User: The target is a BON domain-containing protein from Hyphomicrobiales: MGALRHSIDQATAIQKDFEEAYANESGVVGIGISLNDKHDDLAINVQVSKQAIVQKLPKKFDGLDVVVDVVGAVRTF

The starting antibody Fv, numbered sequentially along its heavy (H:) and light (L:) chains, is: VH: EVQLVQSGAEVKKPGESLRISCKGSGYTFTDHDIEWVRQMPGKGLEWMGDIYPEESEATYSPSFQGHVTISADKSISTAYLQWSSLKASDTAMYYCARNTTDIALMLEYWGQGTLVTVSS VL: DIVMTQTPLSLPVTPGEPASISCKSSQSRLYRKKTKKRLTWYLQKPGQSPQLLIYWGSKRASGVPDRFSGSGSGTDFTLKISRVEAEDVGVYYCQNPRFDSYTFGQGTKLEIK

In silico complex, binder last:
Amino acid sequence: MGALRHSIDQATAIQKDFEEAYANESGVVGIGISLNDKHDDLAINVQVSKQAIVQKLPKKFDGLDVVVDVVGAVRTF
Amino acid sequence: EVQLVQSGAEVKKPGESLRISCKGSGYTFTDHDIEWVRQMPGKGLEWMGDIYPEESEATYSPSFQGHVTISADKSISTAYLQWSSLKASDTAMYYCARNTTDIALMLEYWGQGTLVTVSS
Amino acid sequence: DIVMTQTPLSLPVTPGEPASISCKSSQSRLYRKKTKKRLTWYLQKPGQSPQLLIYWGSKRASGVPDRFSGSGSGTDFTLKISRVEAEDVGVYYCQNPRFDSYTFGQGTKLEIK
Repeated sequence: MGALRHSIDQATAIQKDFEEAYANESGVVGIGISLNDKHDDLAINVQVSKQAIVQKLPKKFDGLDVVVDVVGAVRTF
Repeated sequence: EVQLVQSGAEVKKPGESLRISCKGSGYTFTDHDIEWVRQMPGKGLEWMGDIYPEESEATYSPSFQGHVTISADKSISTAYLQWSSLKASDTAMYYCARNTTDIALMLEYWGQGTLVTVSS
Repeated sequence: DIVMTQTPLSLPVTPGEPASISCKSSQSRLYRKKTKKRLTWYLQKPGQSPQLLIYWGSKRASGVPDRFSGSGSGTDFTLKISRVEAEDVGVYYCQNPRFDSYTFGQGTKLEIK
């Protein structure tokens, strides 16, 4: 595993901006930090209630990849 | 070279059904929502709803819920807008649109429009 | 639903002069600080489909000249054209897209006087 392009502090700052833009959107149930798909950087990790929400989210945000996990309706309560 | 090609103009009478289409090419059709937008003669743009083609999951503006059906056939990369019973007030230009490659909900690609005329 | 209110609705301009269009959103996040908005501007030239101009309140879409600029925050946003050209005529629309509420402003018709 090579060096990550963002530090945790950088990623957390971007996460706060992402939350301001998306945390209150329908079907968004969680937002956090993970590795991206290539494992070469940190990413915004978004948990959503259904697959259709995936297409409403950006693929990148302020230089971080956005990785989306569908967690189903159980998390929407 | 993303393209959205819509079906041709329609002249209909009140009470008739109609389905118009929007065929996407130059991209992976199931990776992007298709938005439908109405423009009544001399009026502004009105968002009607969208569809996620992979799951055929549609979302509707409250103003259009129950009046139109939005659907897709992913095997032929085509989205549809459909009325079961047209009204004269449905006379309008109808656009389909797709988001940008990396930014959702921001409509960079638009179809050429389909003019629907509903008159007795 | 979010209501997007544009002013003015009609904007006659002499070529070479500046133009400014306001867009106000009815929805406010009263319990939060000002946040970025996905405020988007479109231009529909006569006889054409709409085209994307500005996204995220201030970012220009590909190919949009730098005489177009967007600004604003919270519920109040502005599109400015520093020097209007003849090809800028058309109707300008704002939009604040949300996952379940995607309304356009009423439009501002920019025309040469």

Reply: Every structure and binding effect described here is computed, not measured.

User: H:D33 in CDR-H1 forms a salt bridge with the target's K56, and L:K36 in CDR-L1 forms one with the target's D62. What does H:D33F + L:K36G do?

Reply: This variant is a better predicted binder and becomes the best design so far. H:F33 lies against A52, Q55 and K56 on a target helix, while L:G36 has no lasting contact and L:Y31 loses its hydrogen bond to N24. The ring's broad contact may outweigh both salt bridges, though neither mutation is tested alone.

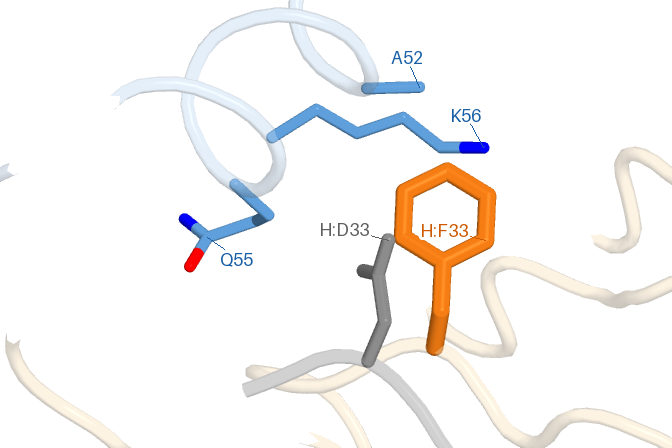
H:D33F beside A52, Q55 and K56, with the old side chain gray, the new one orange and target residues blue. Only one of the repeated predictions is pictured each time, with dashes for its possible hydrogen bonds; the text follows the consensus of the predictions, so the two can differ.

User: What if H:F33S replaces that ring on A52, Q55 and K56?

Reply: Predicted binding weakens sharply. Serine only grazes Q55 and K56, and contacts shift nearby: H:E57 trades its K50 salt bridge for contact with Q51. Serine is probably too small to cover this helix face.

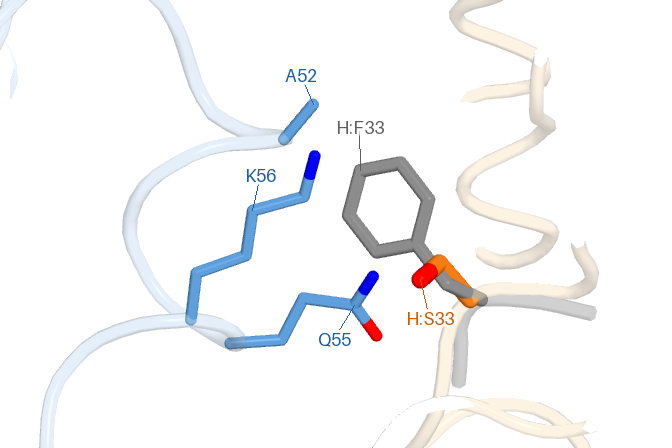
H:F33S with the target's A52, Q55 and K56.

User: And H:F33S + H:L105T, which also changes a CDR-H3 leucine resting on K56?

Reply: The variant is far less likely to bind, by the model, and no reliable bound structure emerges. Both mutations strip hydrophobic surface from around K56, but the serine alone is already costly, so the threonine's share is unclear.

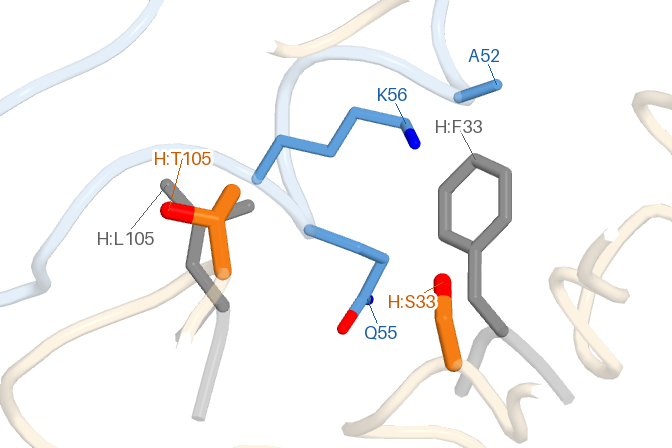
H:F33S + H:L105T with the target's A52, Q55 and K56.

User: How about H:F33Q + H:E57Q + L:R38L? Besides the ring's contacts, H:E57 in CDR-H2 pairs with K50, and L:R38 in CDR-L1 pairs with E25, touches Y22 and hydrogen-bonds to the A21 backbone.

Reply: It is a much poorer predicted binder. H:Q33 bonds to the A52 backbone and touches K56, H:Q57 hardly reaches K50, and L:L38 keeps only Y22. Losing the ring and the charge pairs together could explain the drop.

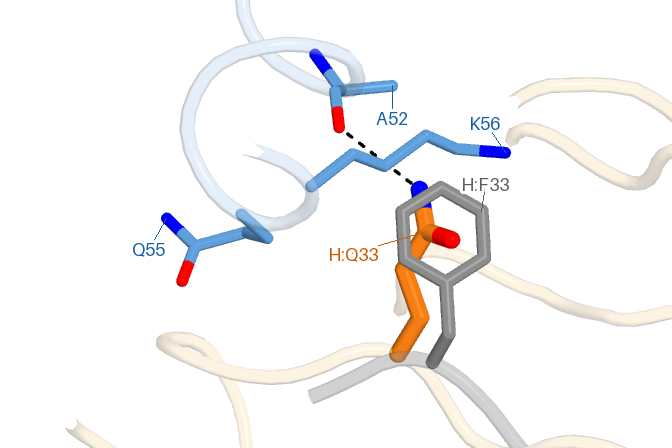
H:F33Q with the target's A52, Q55 and K56.

User: What about H:F33N + H:D102E + L:R98S? The ring covers the helix, H:D102 in CDR-H3 bonds backbone to backbone with K59, and L:R98 in CDR-L3 forms a salt bridge with E25.

Reply: The combination is predicted to weaken binding. All the new residues merely skim the target, and L:K34 loses a salt bridge with D17. The missing ring is a plausible cause, though it is not isolated here.

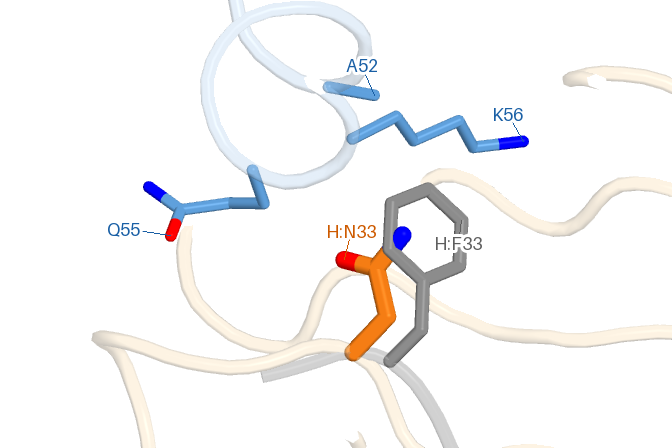
H:F33N with the target's A52, Q55 and K56.

User: What does H:F33W do where phenylalanine meets A52, Q55 and K56?

Reply: It is predicted to strengthen binding, so tryptophan is carried forward. It keeps those contacts and adds a hydrogen bond to the A52 backbone, although H:Y52 lets go of Q51. The indole likely suits this spot by combining a broad face with an NH donor.

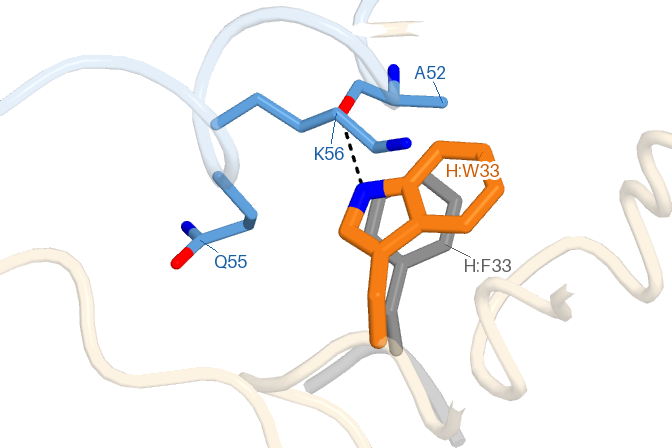
H:F33W with the target's A52, Q55 and K56.

User: Next is H:W33S + H:A104G + L:Y31A. The tryptophan covers the helix, H:A104 in CDR-H3 has no stable contact, and L:Y31 in CDR-L1 brushes A21, N24 and E25.

Reply: By the model, binding becomes far less likely. H:S33 makes just a backbone hydrogen bond to Q55, H:G104 skims Y22, K56 and P58, and L:A31 makes no lasting contact. As with the earlier serine, lost aromatic surface is the likeliest cause.

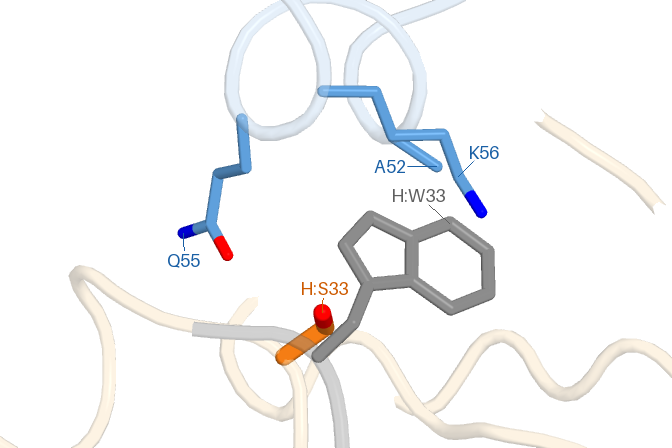
H:W33S with the target's A52, Q55 and K56.

User: And H:E55M + L:R98H + L:D100T? H:E55 in CDR-H2 rests on Q51, while in CDR-L3, L:R98 now only grazes E25 and L:D100 grazes S26.

Reply: This is a poorer predicted binder. L:H98 gains a hydrogen bond to E25, but H:M55 leaves Q51 and L:T100 stays marginal. Removing the acidic side chains may cost more than the new bond returns.

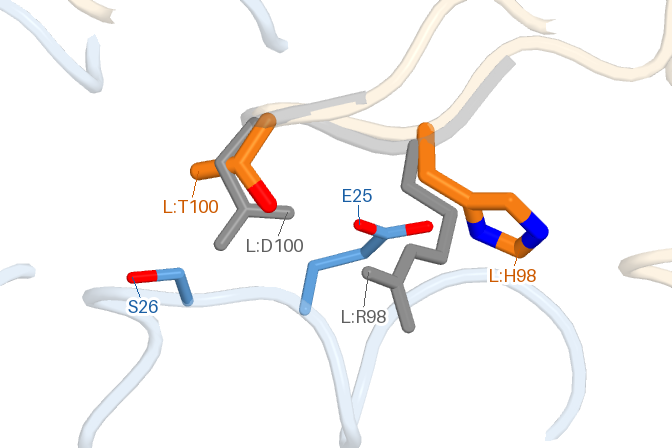
L:R98H + L:D100T with the target's E25 and S26.

User: Does L:D100N alone matter, given the aspartate's faint contact with S26?

Reply: Predicted binding weakens. Asparagine grazes S26 in the same way, and L:Y31 gains contact with E20, so the contacts do not explain the loss. Since the shapes are similar, the negative charge may matter.

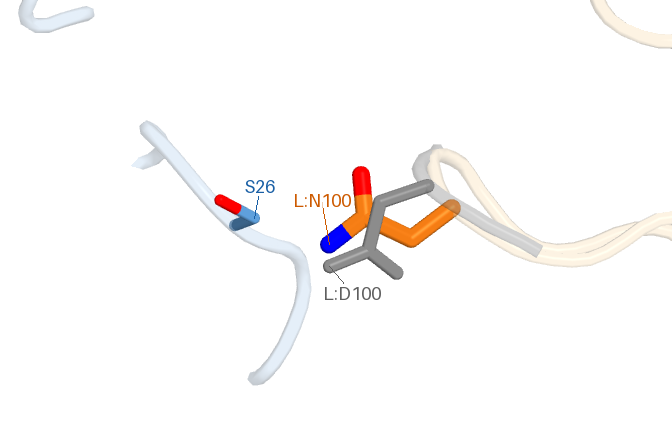
L:D100N with the target's S26.

User: What about H:E55D + H:T101S + H:I103M? H:E55 touches Q51; in CDR-H3, H:T101 leans on K56 and H:I103 brushes Y22, P58 and K60.

Reply: Predicted binding is about the same, and the mutations are not kept. H:D55 skims A52, H:S101 skims K59, H:M103 has no settled contact, and H:D102 loses its backbone bond to K59. The lost contacts apparently carry little weight here.

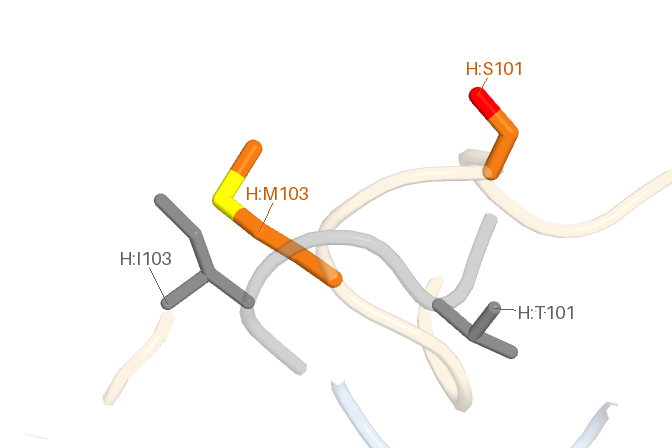
H:T101S + H:I103M, with the old binder laid onto the new pose and no target residue close enough to draw.

User: How does H:Y52I + H:L105Y + L:F99Y fare? H:Y52 in CDR-H2 lies on A52 and Q55, and H:L105 on K56. L:F99 in CDR-L3 nestles among Y22, E25, I53, K56 and L57, with backbone bonds to E25 and K56.

Reply: It is a far poorer predicted binder, with no dependable placement on the target. Added bulk at H:105 or a hydroxyl at L:99 might crowd the site, but losing the H:Y52 ring could also contribute.

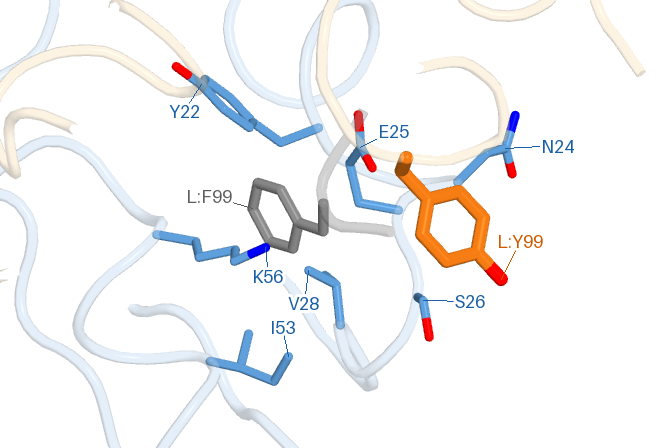
L:F99Y laid onto the earlier design's pose, with the target's Y22, N24, E25, S26, V28, I53 and K56.

User: And H:Y52D + L:Y31M, changing the tyrosine on A52 and Q55 and the one brushing A21, N24 and E25?

Reply: The model makes this variant less likely to bind. H:D52 keeps only A52, and L:M31 has no lasting contact. H:T30 gains a backbone bond to Q55, while H:D102 loses its bond to K59. Aspartate probably covers the helix less well than tyrosine.

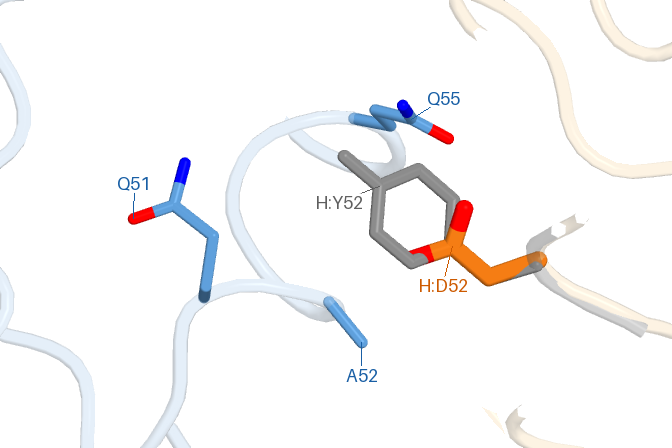
H:Y52D with the target's Q51, A52 and Q55.

User: What of H:Y52K + H:D102F + L:K37R? H:Y52 lies on A52 and Q55, H:D102 bonds to the K59 backbone, and L:K37 in CDR-L1 has no regular partner.

Reply: Predicted binding weakens greatly, and the complex cannot be modelled with confidence. Adding a lysine and removing an aspartate may be unfavorable beside the target's K50, K56, K59 and K60, though no single mutation can be blamed.

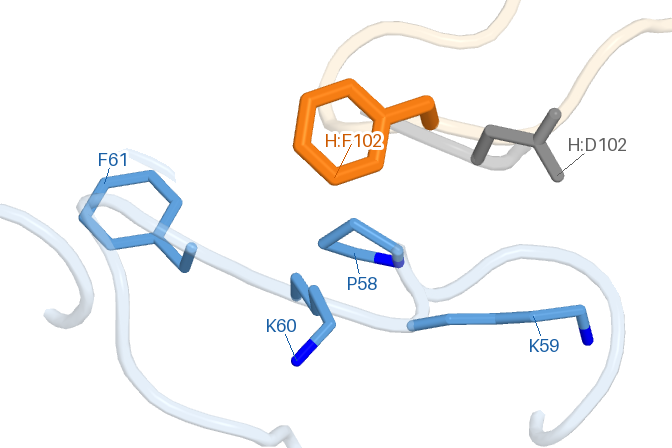
H:D102F laid onto the earlier design's pose, with the target's P58, K59, K60 and F61.

User: What does L:R98N do, where arginine grazes E25?

Reply: It leaves predicted binding essentially unchanged and is not adopted. Asparagine settles against E25, suggesting that a positive charge is not required here.

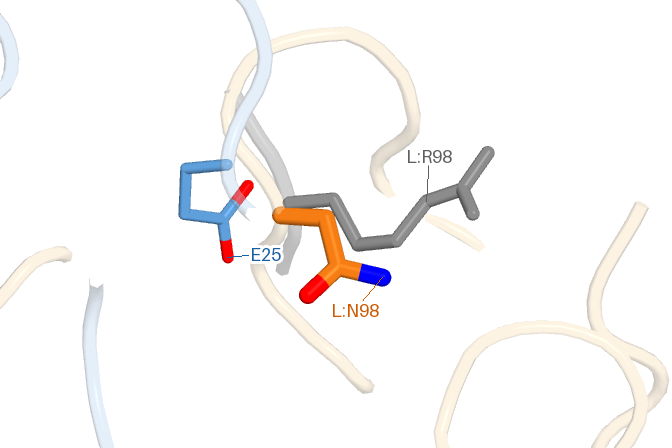
L:R98N with the target's E25.

User: And H:D102V, at the residue whose backbone bonds to K59?

Reply: The variant is a poorer predicted binder. Valine only skims P58 and K59, and the bond is gone. An earlier variant loses that bond at no clear cost, so the missing negative charge near K59 may be the better explanation.

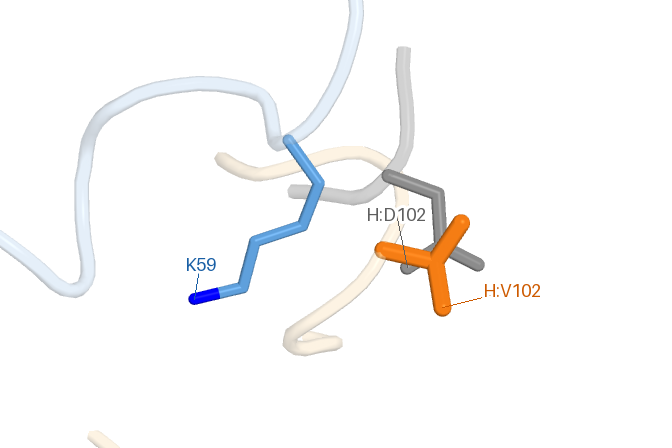
H:D102V with the target's K59.

User: How about H:D31Q + L:K33T? H:D31 in CDR-H1 brushes Q55, and L:K33 in CDR-L1 has no stable contact.

Reply: The variant is about as likely to bind as before, by the model, so the best design so far stands. H:Q31 still brushes Q55 and L:T33 stays unengaged, as expected for peripheral positions.

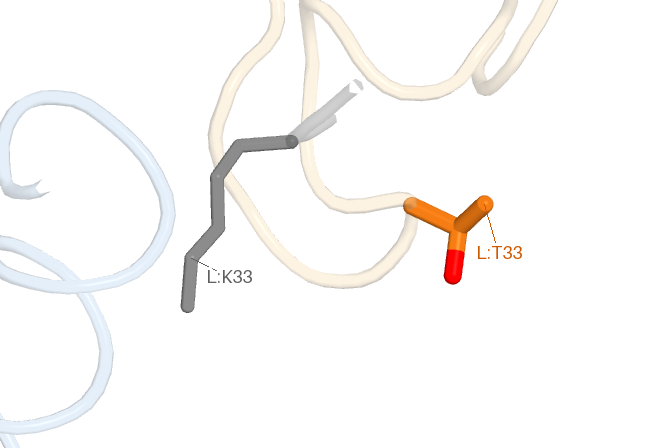
L:K33T, with the old binder laid onto the new pose and no target residue close enough to draw.

User: What about H:N99L + H:D102E + L:Y31A? H:N99 in CDR-H3 grazes Q55, H:D102 bonds to the K59 backbone, and L:Y31 brushes A21, N24 and E25.

Reply: Together they are predicted to strengthen binding, and all are carried forward. H:L99 presses against K56, H:E102 keeps the backbone bond and also lies along K59, and L:A31 has no steady partner. Closer contact with these lysines plausibly helps, though no mutation is isolated. H:D102E and L:Y31A each appear in an earlier, poorer variant, but both of those lack the ring at H:33.

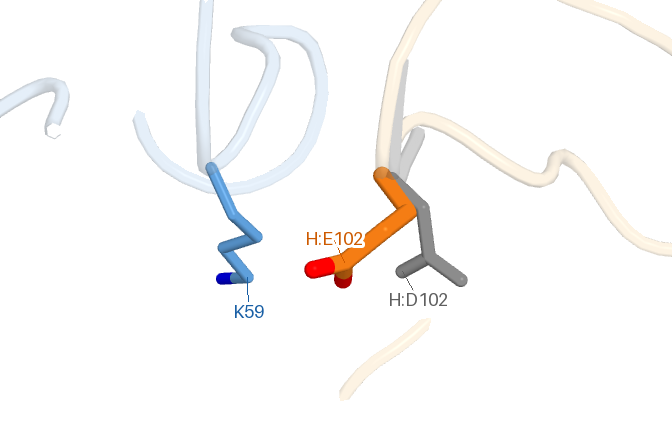
H:D102E with the target's K59.

User: And H:E102L + H:L105T + L:F99W? H:E102 holds K59, H:L105 rests on K56, and L:F99 sits among Y22, E25, I53, K56 and L57.

Reply: The result is a much poorer predicted binder. H:L102 bonds to the K59 and K60 backbones, H:T105 bonds to the K56 backbone, and L:W99 also reaches V28, while L:Y102 loses its hydrogen bond to K56. The added contacts do not explain the drop; lost charge, lost leucine packing or an oversized ring might.

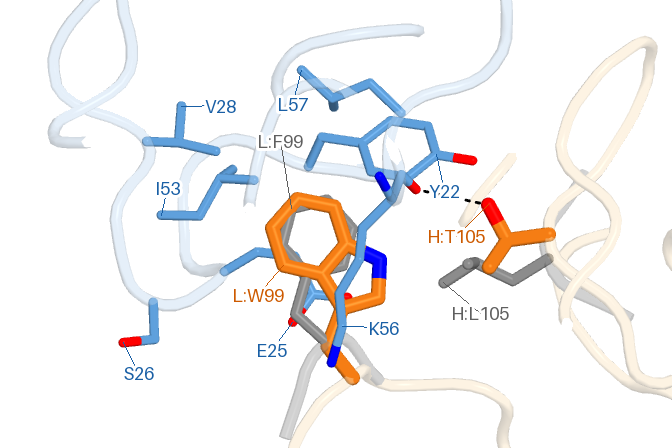
L:F99W + H:L105T with the target's Y22, E25, S26, V28, I53, K56 and L57.

User: Which design is best overall, and what does this target want?

Reply: The best carries H:D33W + H:N99L + H:D102E + L:Y31A + L:K36G. It is a far better predicted binder than the start, with a moderately confident modelled interface: VH: EVQLVQSGAEVKKPGESLRISCKGSGYTFTDHWIEWVRQMPGKGLEWMGDIYPEESEATYSPSFQGHVTISADKSISTAYLQWSSLKASDTAMYYCARLTTEIALMLEYWGQGTLVTVSS VL: DIVMTQTPLSLPVTPGEPASISCKSSQSRLARKKTGKRLTWYLQKPGQSPQLLIYWGSKRASGVPDRFSGSGSGTDFTLKISRVEAEDVGVYYCQNPRFDSYTFGQGTKLEIK

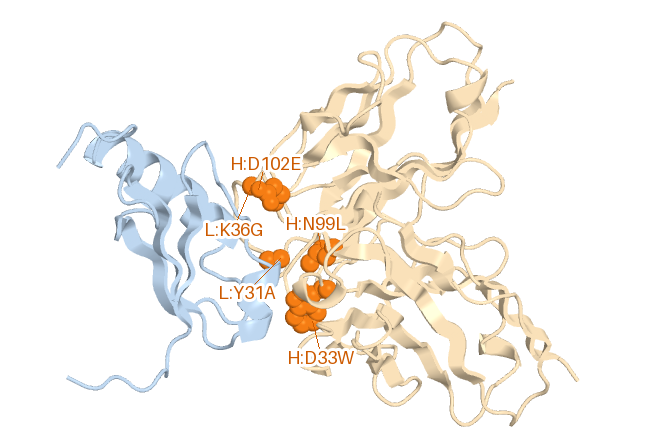
The final complex, with the target pale blue, the binder pale orange and side chains that differ from the start as orange spheres.

The predictions favor a large aromatic at H:33, ideally tryptophan, covering A52, Q55 and K56, with H:Y52 alongside. They favor enclosing the target's K56, with H:L99 and H:L105 packing against it and H:D50 and L:Y102 supplying polar partners. Acidic side chains appear preferred at H:102, beside K59, and at L:100.

The best design also keeps L:F99 in the largely hydrophobic patch of Y22, I53 and L57, H:E57 paired with K50, and L:R38 paired with E25. Variants changing these, H:Y52 or H:L105 all fare worse in the predictions, though always with other mutations present. H:31, L:33 and L:98 look more tolerant.

The predictions argue most clearly against small or polar replacements for the ring at H:33, and against neutralizing H:102 or L:100. Extra hydrogen bonds alone are no guarantee of stronger predicted binding.